# Mutating a nanobody against an enoyl-CoA hydratase

The target is a bacterial (R)-specific enoyl-CoA hydratase: MPFQNILGKSIDELSVGERAYFAKTISETDICQFASVTCDFNPAHVNEAYASNTFFKQRIAHGMLTVSLVSNVLGTQLPGPGTIFVSESVQFLAPVFIQDTIEVVVEVVELDREKNRMKFKAWGVNQNEVKVLTAEGVVMPPKKRRP

The binder starts as this 126-residue nanobody: QVQLVESGGGLVQAGDSLRLSCAASGRTLRLRNIGWFRQALGKEREFVAVIRNIGDRTYYTDSVKGRFTISRDNAKNTVYLQMNSLKPEDTAVYYCARVFIIIKEGGEIEFDEEYWGQGTQVTVSS

The two are predicted to dock like this:
Amino acid sequence: MPFQNILGKSIDELSVGERAYFAKTISETDICQFASVTCDFNPAHVNEAYASNTFFKQRIAHGMLTVSLVSNVLGTQLPGPGTIFVSESVQFLAPVFIQDTIEVVVEVVELDREKNRMKFKAWGVNQNEVKVLTAEGVVMPPKKRRP
Amino acid sequence: QVQLVESGGGLVQAGDSLRLSCAASGRTLRLRNIGWFRQALGKEREFVAVIRNIGDRTYYTDSVKGRFTISRDNAKNTVYLQMNSLKPEDTAVYYCARVFIIIKEGGEIEFDEEYWGQGTQVTVSS
């Protein structure tokens, strides 16, 4: 079976309180690419003249772009490849501007070995240590092959 | 992960000074908001001071303004709380923590704290 060696952690390899991190500077290009792939051309994200007259006074990143960084951590680090989302809820706490650097953190909160479920919490902070989002949810870790 | 360790507490008399230290192992504190908090016996933990990573801006609770100074020494990866003119009501366990900013409706700032140390006891006798 190709690619078995890239699978992430099974539930038996996970520990409550375990964390993983990812940081990225959000560029104008990132926002434009996200808009293009999702068809979300809300002028708040792509039209500077419009955005300058909003409460935020400049373009902001899609909230869902920022949330996608949590998905990156879950799918590539903790638990990693083979992980499947079951559910997620998100609170958006502050805008993300072009050139903001966002660090997201994922933490294992609970492990249900019988159902193969990992409950997680996550948050994102910007370069000024301002929280921009919090999230919680459930994923299914990859299963290791049984003999 | 970051481990924060408080030190410098002790028993002193009213009017004395103490300097508390908050040192981190591993990651630098230079890019972090760091706050001091205290908890007196039988009371809720309360905010004392914070130093922000932006321009080393500082904020203090009213009861310590003019007496306490929070500062940062990036070379030693340490945040200090200089406590002057100590009063018996300053008696508490003092904790340092990494502080995140939450901006509330109307621009009000709330602090969210993580990576609490074990604390250091400060006792001020009259």

The site spans the target's loop from Q127 to K131 and nearby strand residues, including R19, W123 and V125. The binder's CDR1 and CDR2 loops meet the Q127 to E129 stretch, while CDR3 runs along E129 to K131 and reaches the strands. Numbering is sequential along each chain, with no antibody scheme.

All structures and changes in binding here are computational predictions, unconfirmed by measurement. Each step mutates the binder and is compared with the baseline, the best design so far.

## Step 1: I101V and D112E

What happens when one CDR3 side chain shortens and another lengthens? The pair is predicted to be helpful and becomes the baseline. Like isoleucine, V101 forms backbone hydrogen bonds with target E129 and K131 and rests against V130. E112 retains the salt bridge to target K131, while binder Y115 loses its hydrogen bond to target R19. These contacts do not explain the gain.

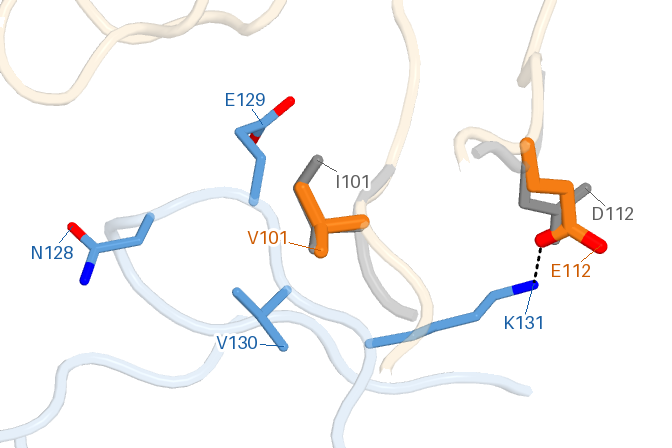
I101V and D112E beside target N128 to K131, with old side chains in gray, new ones in orange and target residues in blue. Here and below, any dashes link polar atoms that lie close in one sampled model; the text follows the consensus of the predictions, so the two can differ.

## Step 2: R52L and F100L

How does leucine fare in place of an arginine and a phenylalanine? This step is predicted to be very harmful, leaving no reliable binding pose. In the baseline, R52 in CDR2 hydrogen-bonds to the backbone of target N128, and F100 lies against target W123, V125, E129 and K131. Leucine offers neither a side-chain hydrogen bond nor a broad ring, so either loss could matter.

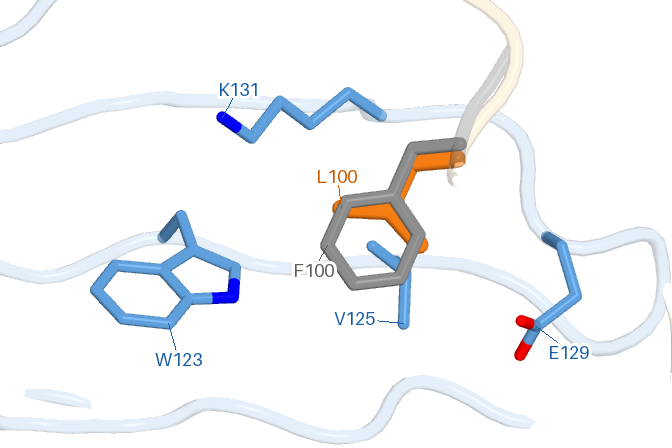
F100L overlaid on the baseline pose, with target W123, V125, E129 and K131.

## Step 3: L31A, R32K, R98K and E112M

What if two arginines become lysines, alongside a new alanine and methionine? The prediction is strongly harmful, and the binder cannot be placed with confidence. L31 only grazes target E129, but R32 in CDR1 and R98 in CDR3 form salt bridges with it. Lysine keeps their charge without arginine's flat, hydrogen-bonding tip. M112 also removes the charge that pairs with target K131, so the cause remains open.

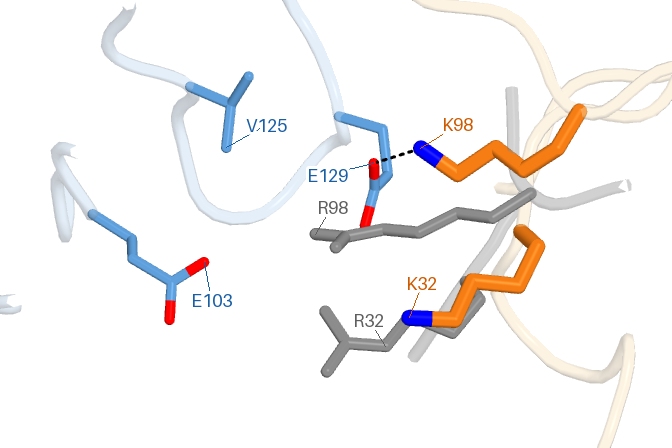
R98K and R32K near target E103, V125 and E129.

## Step 4: L31T, R98T, F100V and E114G

What do four smaller residues do? They are predicted to be very harmful, with no convincing complex. T98 and G114 cannot replace the salt bridges to target E129 and R19, and valine covers less surface than F100. These losses probably outweigh the change at peripheral L31.

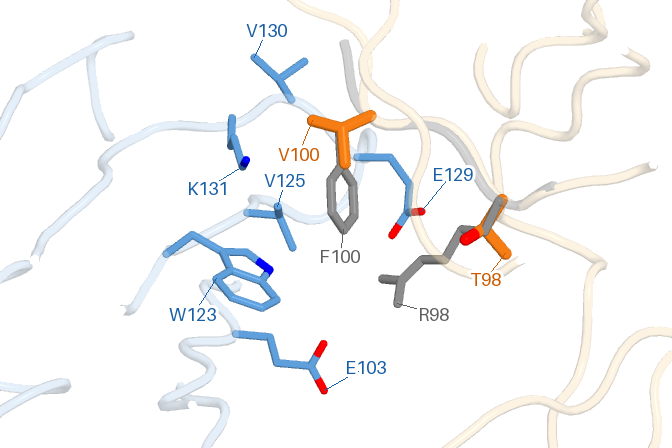
F100V and R98T overlaid on the baseline pose, with target E103, W123, V125 and E129 to K131.

## Step 5: L31H, I54Q, R98Q and V99E

How does a more polar set perform? It is predicted to be severely harmful and yields no dependable pose. L31 and V99 sit at the edge of target E129, and I54 leans on target N128. Neutralizing R98 while adding an acid at 99 plausibly makes this region unfriendly to the negative E129, though no mutation is tested alone.

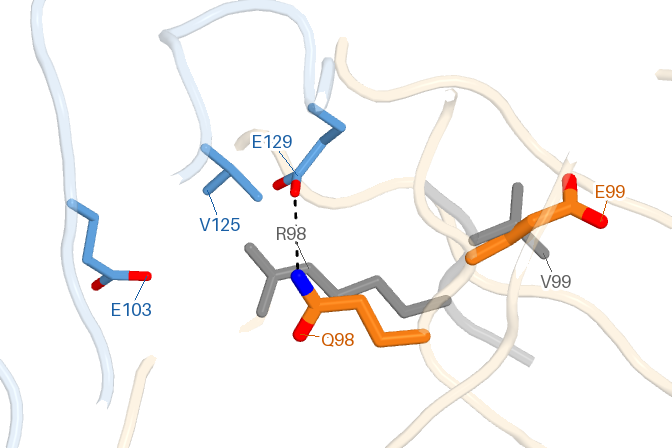
R98Q and V99E near target E103, V125 and E129.

## Step 6: L31K, R32Y, F100Y and E112D

What comes of two tyrosines, a lysine and a return to aspartate? The combination is predicted to be harmless but no better, so the baseline stays. Y100 covers the same target residues as F100, D112 still pairs with target K131, and K31 remains peripheral. Y32 gives up the salt bridge to target E129, and binder N53 stops packing against target N128. The R32 bridge therefore looks dispensable.

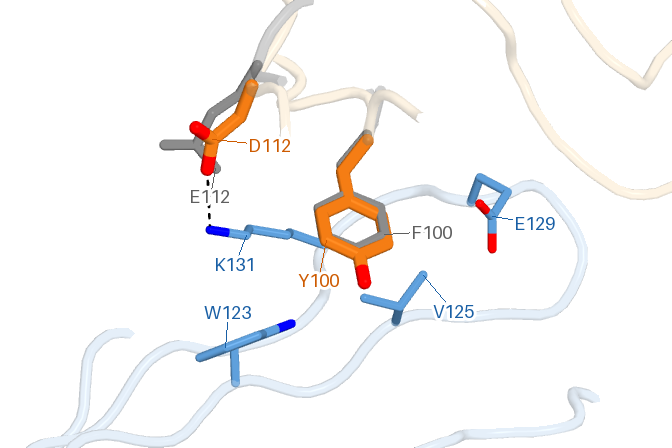
F100Y and E112D with target W123, V125, E129 and K131.

## Step 7: R32L and I103E

What if CDR1 loses a charge and CDR3 gains one? Together the mutations are predicted to be helpful, and both are carried forward. L32 only brushes target E129, again suggesting that the arginine is optional. The binder's new E103 rests against target V130 as isoleucine did, presumably through its carbon stem. No new contact accounts for the improvement.

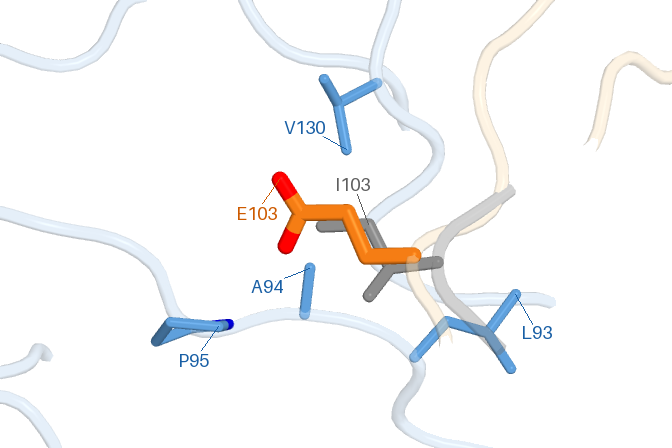
Binder mutation I103E beside target L93, A94, P95 and V130.

## Step 8: F100Y and E114D

How does an added hydroxyl combine with a shorter acid? The predicted effect is helpful, making this the new baseline. Y100 still lies against target W123, V125 and K131, though no longer E129, and gains a hydrogen bond to W123. D114 keeps the salt bridge to target R19. Binder Y115 gains a hydrogen bond to target Y21, while binder N33 loses one to the backbone of target N128.

The hydroxyl may contribute, but Y100 makes no such bond in step 6, so its value may depend on its surroundings.

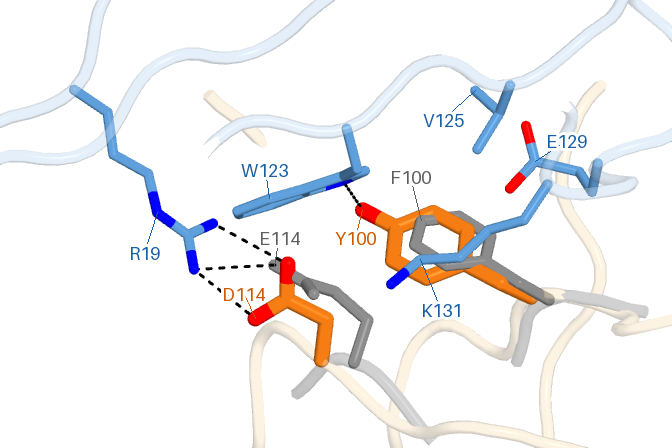
F100Y and E114D with target R19, W123, V125, E129 and K131.

## Step 9: L31K and D114E

What follows from lysine at 31 and glutamate back at 114? This pair is predicted to be harmful and is dropped. E114 still bridges to target R19 and now touches W123, while K31 loses leucine's faint contact with target Q127. Binder Y100 regains contact with target E129, but Y115 loses its bond to target Y21. Together with step 8, this suggests that the shorter acid fits better, although neither step isolates it.

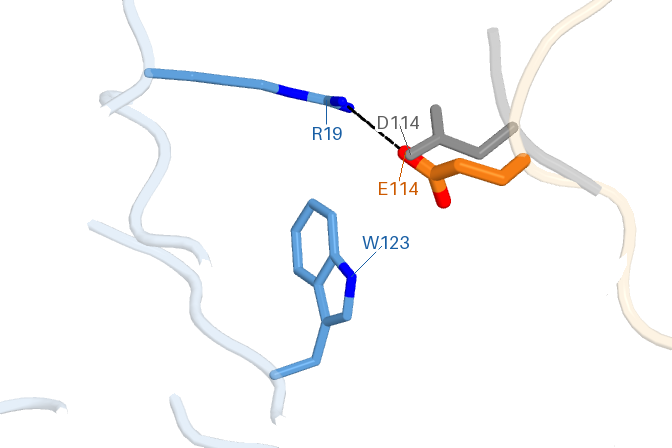
D114E beside target R19 and W123.

## Step 10: N33S, V99L, Y100S and Y115R

What happens when both tyrosines change along with two other residues? The result is predicted to be very harmful, with no trustworthy pose. Serine cannot fill Y100's place against target W123 and V125. R115 puts a positive charge where tyrosine bonded to target R19 and Y21, which could repel R19. The changes at 33 and 99, both beside target E129, may add to the cost.

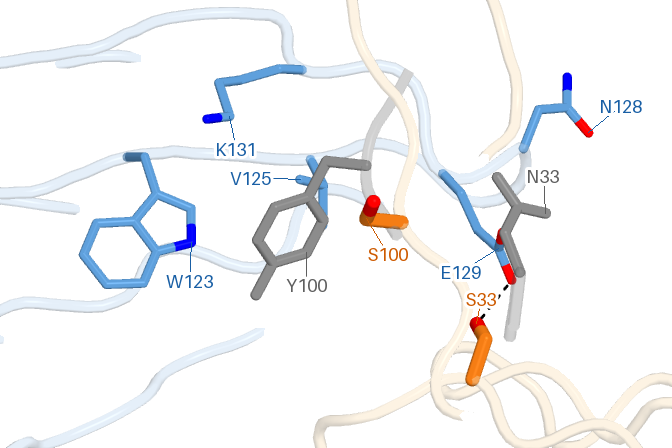
Y100S and N33S near target W123, V125, N128, E129 and K131.

## Step 11: V101Y and E112Q

How do a larger ring and a neutral amide fare in CDR3? They are predicted to be highly harmful, and no clear binding mode emerges. V101 sits where the binder's backbone pairs with target E129 and K131, so tyrosine may crowd that close approach. Q112 resembles glutamate in shape but cannot form its salt bridge to target K131.

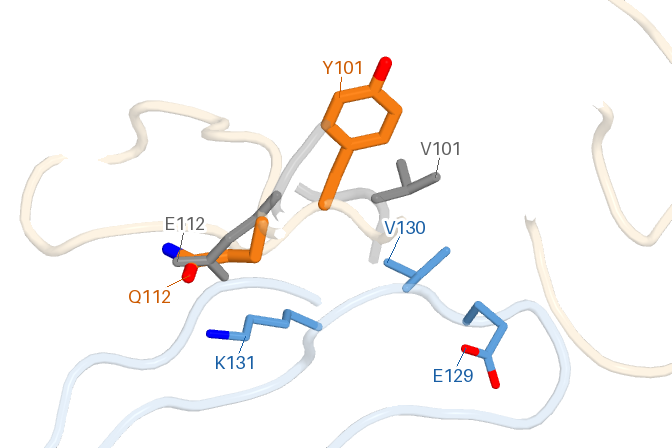
V101Y and E112Q overlaid on the baseline pose, with target E129, V130 and K131.

## Step 12: R27L and N33E

What if CDR1 becomes more negative? This is predicted to be very harmful, leaving the binder's placement uncertain. In the baseline, R27 forms a salt bridge with the target's E103, and N33 lies against target E129. The mutations remove that bridge and put one acid beside another, and either could be responsible.

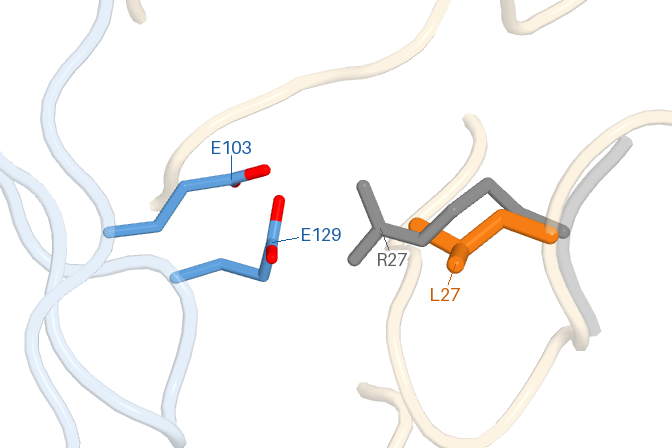
R27L overlaid on the baseline pose, with target E103 and E129.

## Step 13: L31K, N33S, R52I and R98P

What is the effect of changing all three CDRs at once? The set is predicted to be severely harmful and gives no credible pose. R98 now bridges to both E103 and E129 of the target, and proline removes that charge while constraining the backbone. I52 cannot hydrogen-bond to target N128, and S33 offers less surface to E129. K31, tolerated in step 6, is a less likely cause.

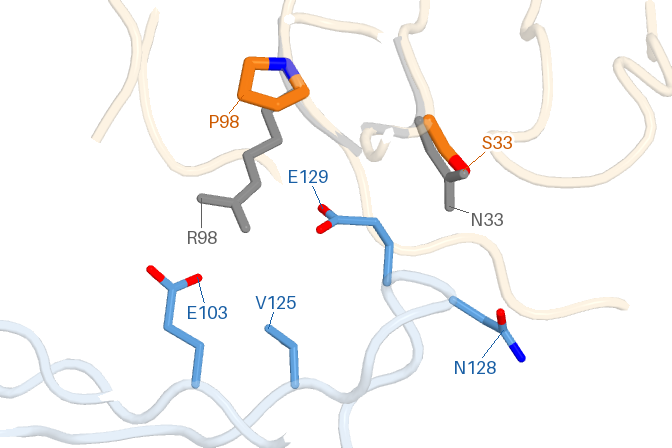
R98P and N33S overlaid on the baseline pose, with target E103, V125, N128 and E129.

## Step 14: N33K and Y100I

How do lysine at 33 and isoleucine at 100 perform? The prediction is strongly harmful, again without a reliable complex. Lysine might seem suited to target E129, but it is much longer than asparagine and may not fit. Isoleucine lacks the ring and hydroxyl that Y100 presents to target W123, which could explain the result by itself.

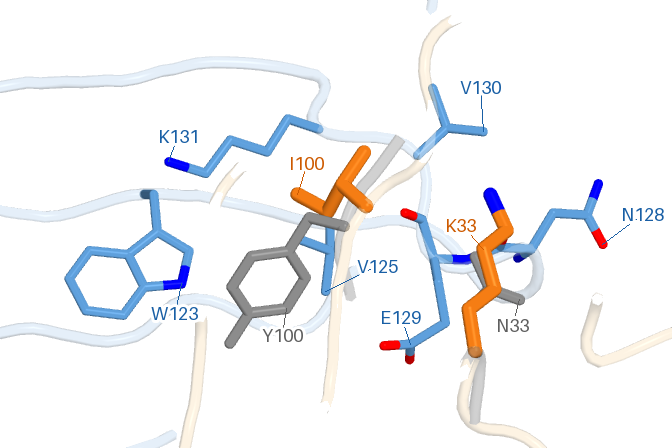
Y100I and N33K overlaid on the baseline pose, with target W123, V125 and N128 to K131.

## Step 15: T28D, L31K, I54V and E108R

What do three charge changes and a smaller hydrophobic residue bring? They are predicted to be helpful, and all four enter the baseline. V54 still rests on target N128, and K31 grazes target Q127 and E129 as leucine did. Positions 28 and 108 make no lasting target contact before or after. Binder Y115 loses its bond to target Y21, so that bond appears optional. The contacts leave the gain unexplained.

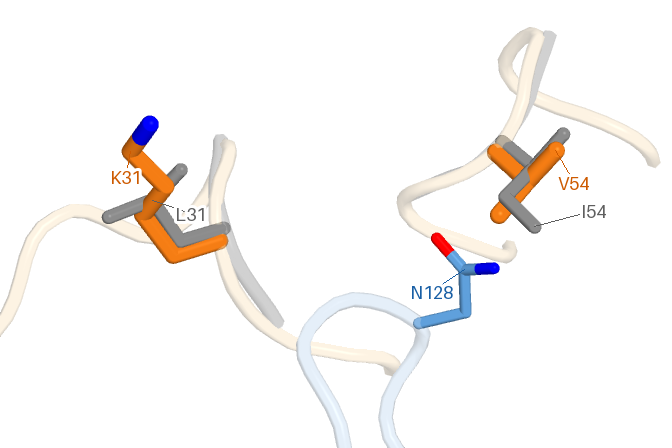
I54V and L31K with target N128.

## Step 16: G55E and E113M

What if CDR2 gains an acid and CDR3 loses one? The exchange is predicted to be harmless, with no clear benefit, and the baseline is retained. Neither position holds a steady contact with the target in either design, which probably explains the tolerance.

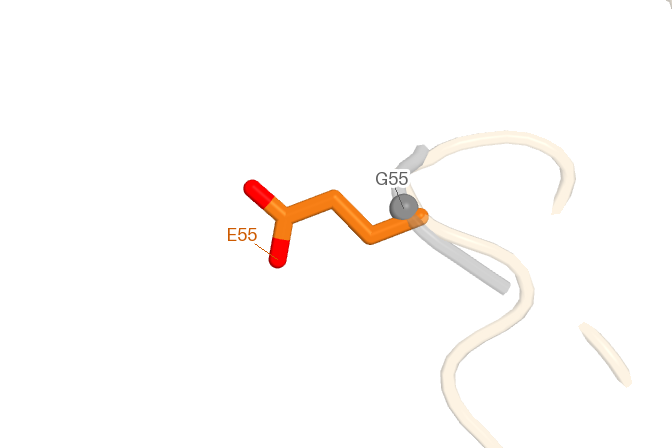
G55E, with no target residue close enough to draw.

## Step 17: Y100W, V101H, I102W and D114E

How does CDR3 respond to four larger side chains? They are predicted to be very harmful, and no well-defined pose remains. In the baseline, Y100 bonds to target W123, V101 pairs with the target backbone, and I102 lies against target K131. Bulky rings in a row may overcrowd this stretch. E114 preserves the bridge to target R19 in earlier designs, so it seems less likely to cause so large a loss.

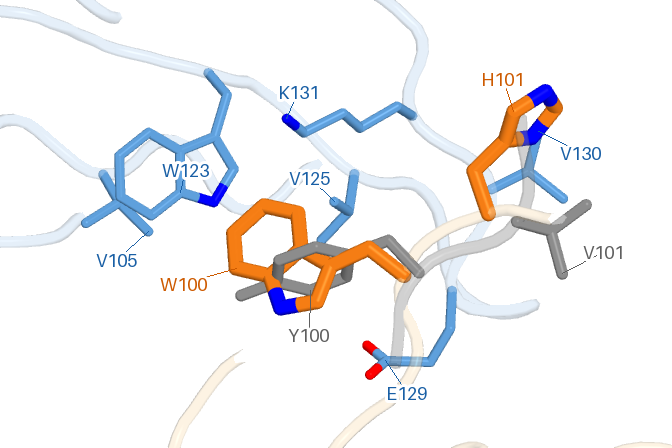
Y100W and V101H overlaid on the baseline pose, with target V105, W123, V125 and E129 to K131.

## The final design

The best design comes from step 15 and carries T28D, L31K, R32L, I54V, F100Y, I101V, I103E, E108R, D112E and E114D. It is predicted to be far better than the start, with moderate confidence in the modelled interface.

Its sequence is: QVQLVESGGGLVQAGDSLRLSCAASGRDLRKLNIGWFRQALGKEREFVAVIRNVGDRTYYTDSVKGRFTISRDNAKNTVYLQMNSLKPEDTAVYYCARVYVIEKEGGRIEFEEDYWGQGTQVTVSS

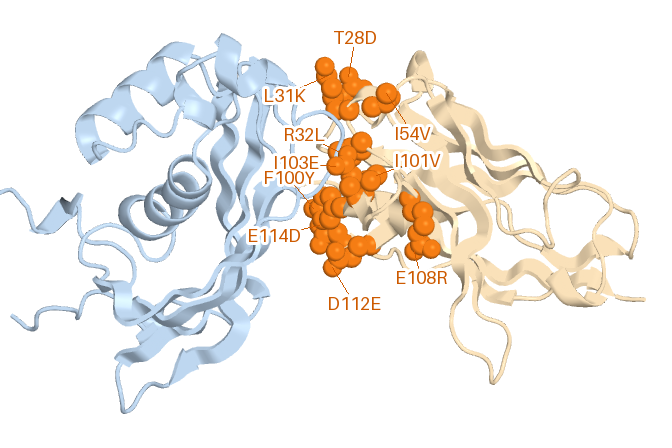
The final complex, with the target in pale blue, the binder in pale orange and side chains that differ from the start as orange spheres.

## What this target wants from a binder

The predictions favor a CDR3 that pairs its backbone with target E129 and K131, using valine or isoleucine at 101. They favor tyrosine or phenylalanine at 100 against target W123 and V125, with tyrosine able to add a hydrogen bond.

Around this core, they favor matched charges: binder R98 facing target E103 and E129, binder R27 facing target E103, an acid at 112 for target K131, and an acid at 114, perhaps preferably aspartate, for target R19. Binder N33, R52 and N53, with a small hydrophobic residue at 54, hold the target's Q127 to E129 stretch. Binder positions 28, 31, 32, 55, 108 and 113 appear more permissive.

The predictions argue against replacing R27, N33, R52 or R98, neutralizing 112, putting a nonaromatic residue at 100, or enlarging 100 to 102. Every step changes several residues, so these preferences are inferred from combinations.